The target is larval cuticle protein 4 of Drosophila melanogaster: NENPEVKELVNDVQADGFVSKLVLDNGSAASATGDVHGNIDGVFEWVSPEGEHVRVSYKADENGYQPQSDLLPTPPPIPEAILKAIAYIQAHPSKE

The starting antibody Fv, numbered sequentially along each chain, is: VH: QVQLQESGGGLVNLGGSMTLSCVASGFNFDMYYLSWVRQTPEKTLELVAAISILGAGDYYPDTLKGRVTISRDNAKKTLYLQMSSLNFEDTALYYCARDDNESEGMLYWGQGTTVTVSS VL: DIELTQSPPSLPVSLGDQVSISCRSSQSLLMTSGETNLHWYLQKPGQSPKLVIYKVSNRLSGVPDRFSGSGSGTDFTLKISRVAAEDLGLYFCSQDKNPLPTFGSGTKLEIK

Co-folded model of the target and the binder:
Amino acid sequence: NENPEVKELVNDVQADGFVSKLVLDNGSAASATGDVHGNIDGVFEWVSPEGEHVRVSYKADENGYQPQSDLLPTPPPIPEAILKAIAYIQAHPSKE
Amino acid sequence: QVQLQESGGGLVNLGGSMTLSCVASGFNFDMYYLSWVRQTPEKTLELVAAISILGAGDYYPDTLKGRVTISRDNAKKTLYLQMSSLNFEDTALYYCARDDNESEGMLYWGQGTTVTVSS
Amino acid sequence: DIELTQSPPSLPVSLGDQVSISCRSSQSLLMTSGETNLHWYLQKPGQSPKLVIYKVSNRLSGVPDRFSGSGSGTDFTLKISRVAAEDLGLYFCSQDKNPLPTFGSGTKLEIK
């Protein structure tokens, strides 16, 4: 599915940080937590059409996205919806 | 300290149903792939069910599809296994296990809860 | 489902021996990333299984260097040089290439 649809989206923002969750209808999912300093710890996963199970943890801060599986010679494609969710979280810190 | 504690095992009649629970602590429960693995009296390990982060997918071996359901309650930090139409081959020690987010296997296992199917 | 077959099912040894345990997969465990998602566990009597080797050849922290893993594709080997008493127990290989992890048939390492 080239245009996966969101099955669940949670963005729980508190004075001391946030929790964000995304579930797509193509088996992709992401979860992230962030603090008041803009630091984000997260994980995302997807299952390829061939059945490969890909899981990646990451950290994000003012310097951008840094995947924790960076030893891969060619990183697996990250679903566009996951990239958009990460970009949204980075651009929209706590509004409290 | 990552901790996983199974419960809900016991004696159950042939053809019956039961639900196992695994209470988790010491980690961000929502962000991990979780599994139920059982060990038969012959000591073989069998994957019973697995569930992705946030419950985005649930997975079962072909031999158990239709009578086993895995679910997670992220608010209670609890993983569940529902089994129905129990037969003697379901007698086993049932473990809850947490898979690693870098695909490095199951680093954390509980102590297990025993299910015994009798007639 | 990916099937894993271990051999031998039982491996009687003397302390100090070098031993090898084989694991064969019904299909390749090579990921598009270039990594291979094959892992090894040891279960000592009365304990839960414990991860020893991940992704073919990487020892988990605290695992002695007498443990080594090798292999590729569908054929994998766990080798233990100089078997010690704490190495006795039940060994399983496992894969998580697809979202349904599976386990090998098991190998019991025991004293002759």

All structures are computed, and the effect of each change is inferred from those predictions rather than measured.

The first step is heavy I53M in CDR-H2, where isoleucine lies against target A29, A30 and E45 and makes a backbone hydrogen bond to E45. Computed binding is essentially unchanged, and the starting design stays. Methionine keeps that bond and reaches target V43 and R55 in a shifted pose. Heavy L54 takes over target A29 and A30 while heavy D30 loses its salt bridge to target K21, so gains and losses may cancel.

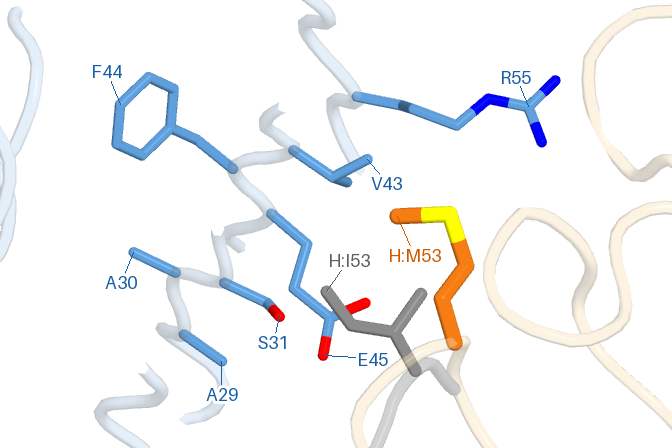
Heavy I53M near target A29, V43, E45 and R55, with the old side chain gray, the new one orange and target residues blue. Throughout, dashed lines are the polar contacts of just the one model drawn; the text goes by what most predictions agree on, which may be fewer bonds.

Heavy I53T/light N98Q shortens the same isoleucine and lengthens a CDR-L3 asparagine that grazes target G51 and H53. The pair scores about level with the start and is not kept. Threonine retains the backbone bond, adds a hydrogen bond to target E45 and touches target R55, while glutamine stays peripheral. The pose again shifts and loses the target K21 salt bridge, possibly offsetting the new bond.

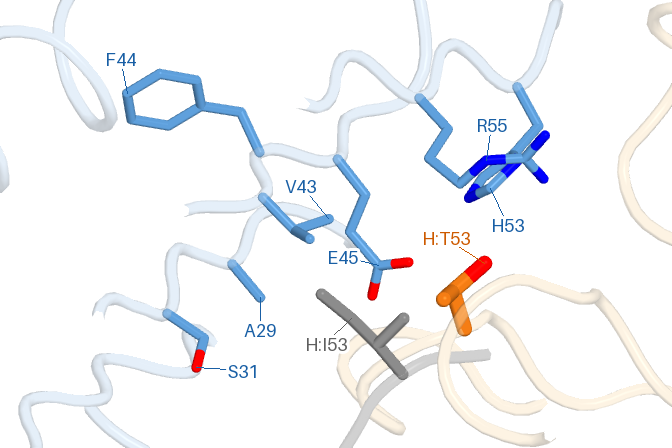
Heavy I53T with target A29, V43, E45 and R55.

Heavy D99R/light P99E alters both CDR3 loops. The aspartate forms a salt bridge with target R55, and the proline rests on target V47 and H53. The result is a predicted loss, with no reliable placement of the antibody. Arginine would face a like charge and glutamate would bring charge to a nonpolar contact, so either could be responsible.

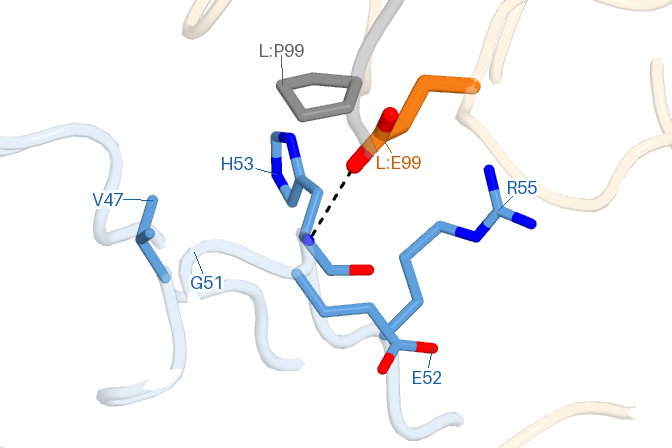
Light P99E with target V47, E52, H53 and R55.

Heavy I53P puts proline at the position bonded through its backbone to target E45. Computed binding goes down, and the model finds no convincing complex. Proline has no amide hydrogen and restricts the backbone, which may disturb the way CDR-H2 meets this target strand.

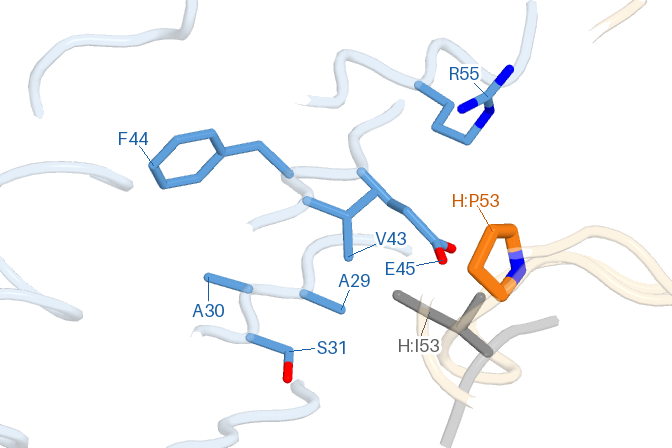
Heavy I53P with target A29, A30, V43 and E45.

Heavy Y33S/light T32S trims a residue in each CDR1. The tyrosine contacts target H53, and the threonine lies against target E52 and hydrogen-bonds to it. The predicted gain is large, and this becomes the best design so far. Heavy S33 hydrogen-bonds to target R55, and light S32 keeps the bonds to target E52. Heavy D30 gains a backbone bond to target S31, and heavy M31 reaches target D41. Removing bulk may let the loops settle more closely, although neither change can be credited alone.

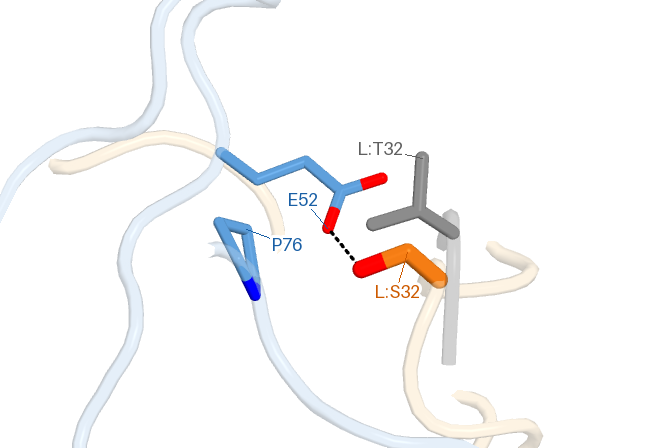
Light T32S with target E52 and P76.

Heavy S52T adds a methyl group to a CDR-H2 serine that only brushes target G27 and E45. The predicted effect is neutral, and serine stays. Threonine lies against target E45, which also gains a hydrogen bond from heavy S33, but heavy M31 leaves target S31. The exchange appears to be an even one.

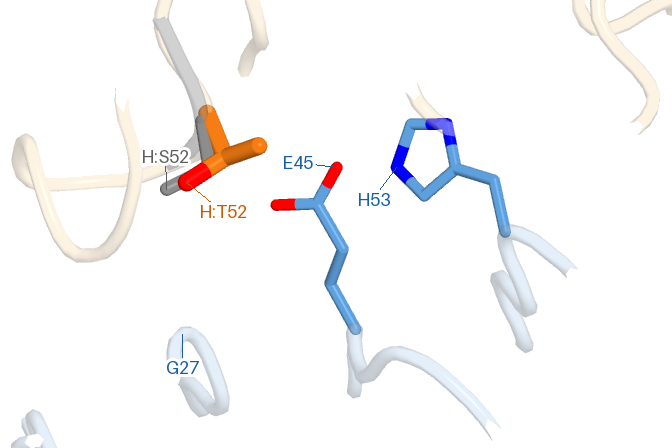
Heavy S52T with target G27, E45 and H53.

Heavy S52Y/light N37I places a ring at that lightly engaged serine and replaces a CDR-L1 asparagine with no stable target contact. The calculation disfavors the pair. Tyrosine covers target E45, V47 and H53, while isoleucine remains uninvolved. Light P99 loses target H53, and heavy D30 and M31 lose target S31, suggesting that the new contacts come at the expense of existing ones.

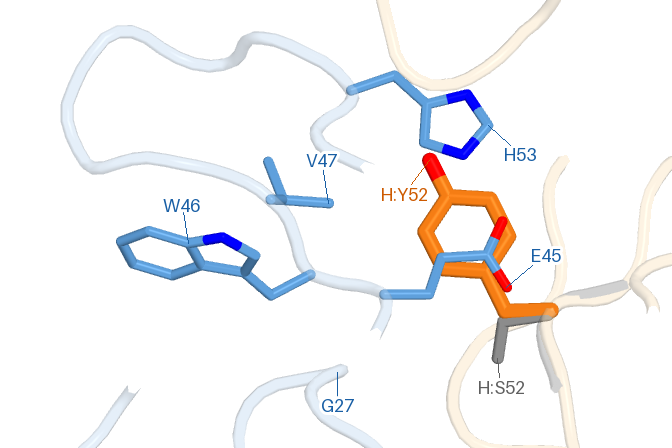
Heavy S52Y with target G27, E45, V47 and H53.

Heavy S52Y/heavy G57A pairs the same tyrosine with a change at a CDR-H2 glycine that skims target G27. It scores about the same as the best design so far and is not adopted. The ring again takes target H53 from light P99, but the contacts with target S31 survive, which may explain the milder result. Alanine makes only marginal contact with target G27.

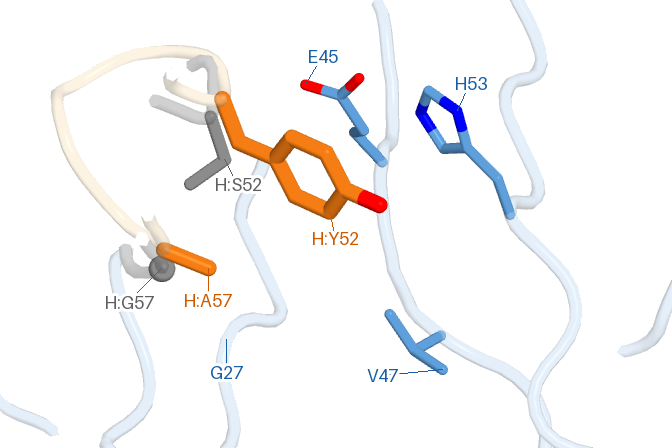
Heavy S52Y/heavy G57A with target G27, E45, V47 and H53.

Light S33N/light N98T changes a CDR-L1 serine now without a steady contact and the asparagine bordering target G51, E52 and H53. Computed binding falls. Neither new side chain engages the target firmly. Heavy E102 gains a hydrogen bond to target S57 and heavy D30 loses close packing with target K21, but these distant shifts do not clearly explain the result.

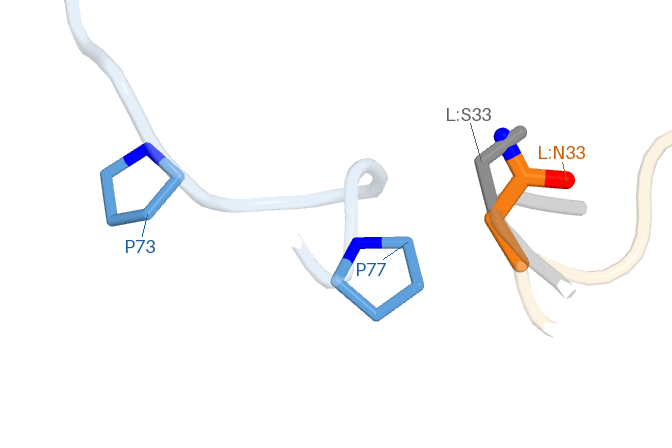
Light S33N with target P73 and P77.

Heavy I53F/heavy A56M enlarges two CDR-H2 residues. The isoleucine now sits against target A29, V43 and E45, and the alanine against target G27. The predicted effect is strongly negative, and no dependable binding mode emerges. Crowding against the target strands is plausible, but the two changes cannot be separated.

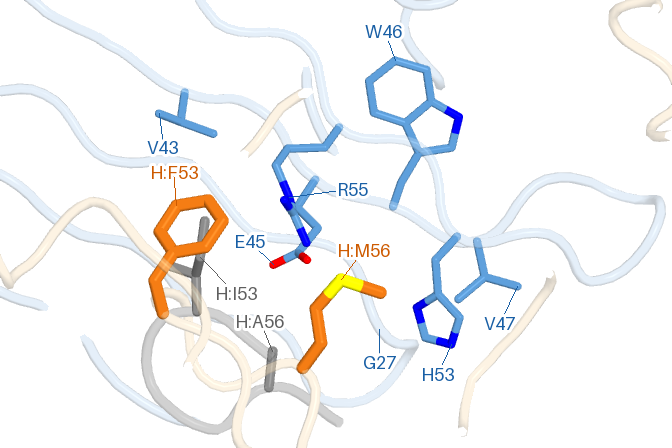
Heavy I53F/heavy A56M with target G27, V43, E45 and V47.

The next step is heavy S52Y alone, at the serine beside target G27 and E45. It scores below the best design so far. The ring again covers target E45, V47 and H53 and displaces light P99 from H53. Heavy D99 also loses its salt bridge to target R55 and approaches the like-charged target E45. In all three designs with this tyrosine, added surface seems to be traded against established contacts, with no predicted benefit.

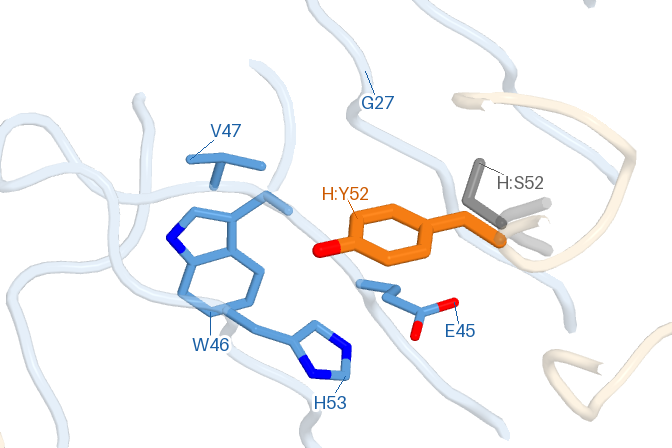
Heavy S52Y with target E45, W46, V47 and H53.

Heavy D100Y replaces a CDR-H3 aspartate that has a backbone hydrogen bond to target R55. A large predicted loss follows. Tyrosine finds no lasting contact, and heavy D30 and M31 lose their hold on target S31. The aspartate may support a loop shape that positions the rest of the heavy chain.

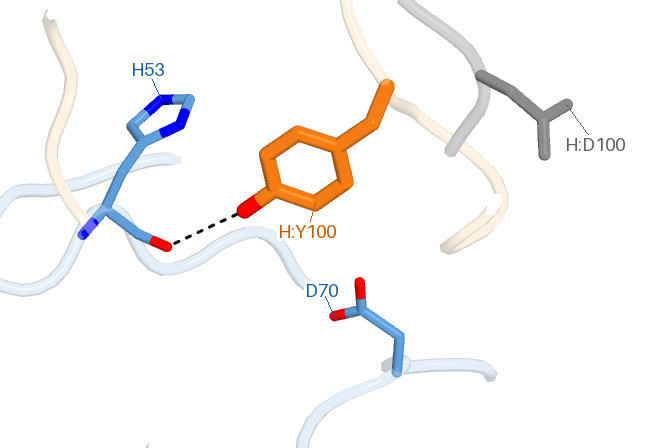
Heavy D100Y with target H53 and D70, the old binder laid onto the new pose.

Light K97W changes a CDR-L3 lysine that lies along target E52 and pairs backbone to backbone with target H53. Computed binding drops sharply. Tryptophan only grazes target E52, the backbone pairing disappears, and heavy-chain contacts with target S31 are lost too. A flexible, positive side chain probably suits this acidic neighbor better than a rigid ring does.

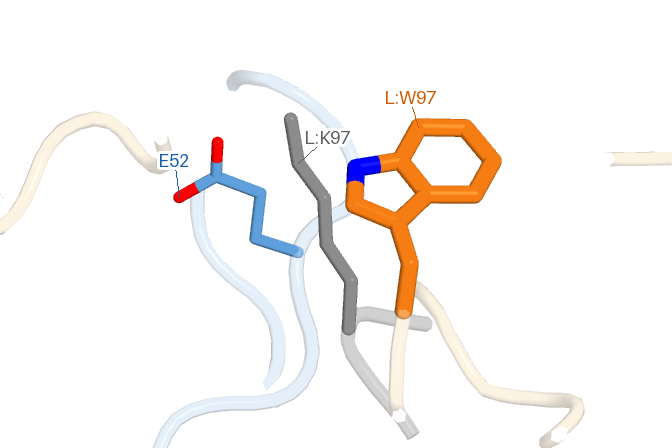
Light K97W with target E52.

Heavy I53N puts an amide in place of the isoleucine against target A29, V43 and E45. It is strongly disfavored by the calculation, which yields no trustworthy complex. Polarity alone is an unlikely cause, since threonine was tolerated on the starting design. Asparagine may lack the nonpolar carbon surface that isoleucine, methionine and threonine can all offer here.

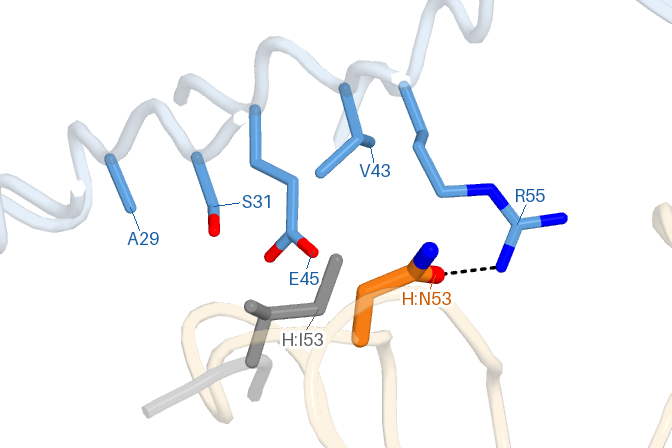
Heavy I53N with target A29, V43, E45 and R55.

Heavy E104G removes a CDR-H3 side chain that has only fleeting contact with target R55. Computed binding goes up, and the change joins heavy Y33S/light T32S in the best design so far. Glycine makes no steady contact and nothing else is gained or lost, so the contacts do not explain the result. Greater backbone freedom or less charge in an acidic loop may help.

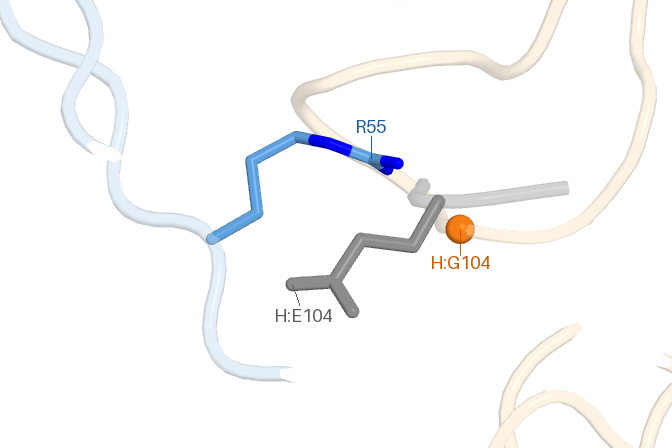
Heavy E104G with target R55.

Heavy D30W replaces the CDR-H1 aspartate that forms a salt bridge with target K21 and a backbone bond to target S31. The design scores far below the best so far. Tryptophan lies against target V19 and K21 and hydrogen-bonds to target S31, but the charge pair and backbone bond are gone. The added nonpolar contact apparently cannot replace them.

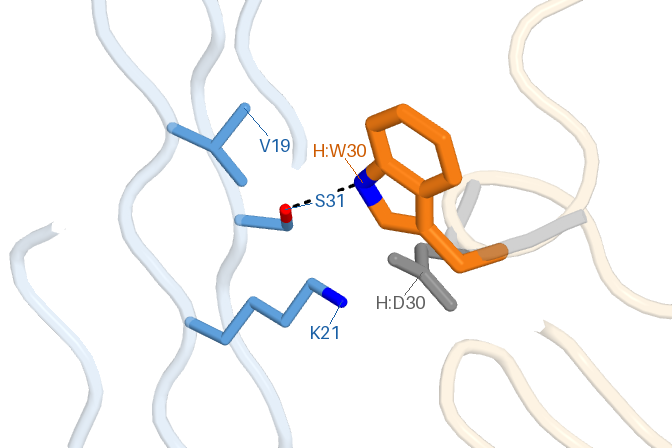
Heavy D30W with target V19, K21 and S31.

Heavy I53W/light K97L changes the isoleucine against target A29, V43 and E45 together with the lysine against target E52 and H53. The predicted loss is large, and the antibody has no well-defined position. Tryptophan may be too bulky for the site, and leucine removes a positive charge beside target E52. Their separate effects are unknown.

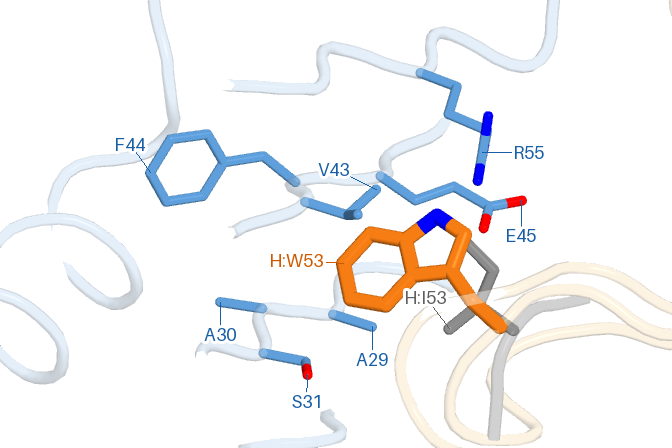
Heavy I53W with target A29, V43, E45 and R55.

The best design overall carries heavy Y33S/heavy E104G/light T32S. Its computed binding is far above that of the start, although the modelled interface is only moderately confident.

Its sequence is: VH: QVQLQESGGGLVNLGGSMTLSCVASGFNFDMYSLSWVRQTPEKTLELVAAISILGAGDYYPDTLKGRVTISRDNAKKTLYLQMSSLNFEDTALYYCARDDNESGGMLYWGQGTTVTVSS VL: DIELTQSPPSLPVSLGDQVSISCRSSQSLLMSSGETNLHWYLQKPGQSPKLVIYKVSNRLSGVPDRFSGSGSGTDFTLKISRVAAEDLGLYFCSQDKNPLPTFGSGTKLEIK

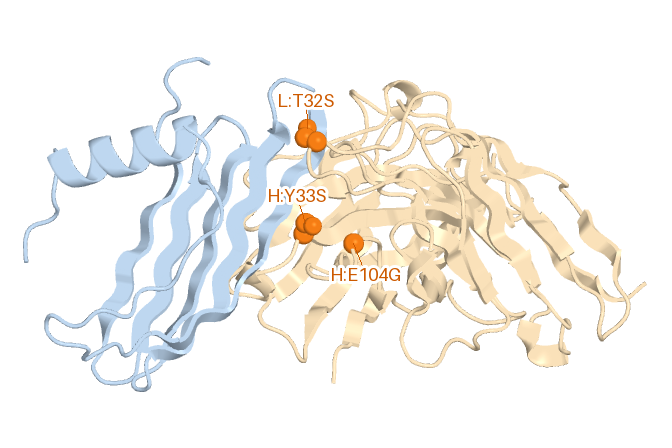
The final complex, with the target pale blue, the binder pale orange and side chains that differ from the start as orange spheres.

The predictions favor a binder that meets this target's strands with matched charges, backbone hydrogen bonds and modest side chains. Acidic heavy D30 and D99 pair with target K21 and R55. Small hydroxyl side chains at heavy 33 and light 32, introduced together, bond to target R55 and E52, and heavy E102 bonds to target S57. Light K97 suits target E52 and pairs with the backbone of target H53. Nonpolar contact comes from heavy M31, I53 and L54 over target V43, A29 and V23, and from light P99 on target V47 and H53. Heavy 53 favors isoleucine, with methionine and threonine tolerated on the starting design, and heavy 104 favors glycine over glutamate.

The calculations argue against proline or asparagine at heavy 53, and against large rings at heavy 30, heavy 100 and light 97. A ring at heavy 52 brings no predicted gain. Rings at heavy 53 and new charges at heavy 99 or light 99 are also disfavored, though only tested in pairs. Extra contact is not predicted to help when it displaces an existing salt bridge or backbone bond.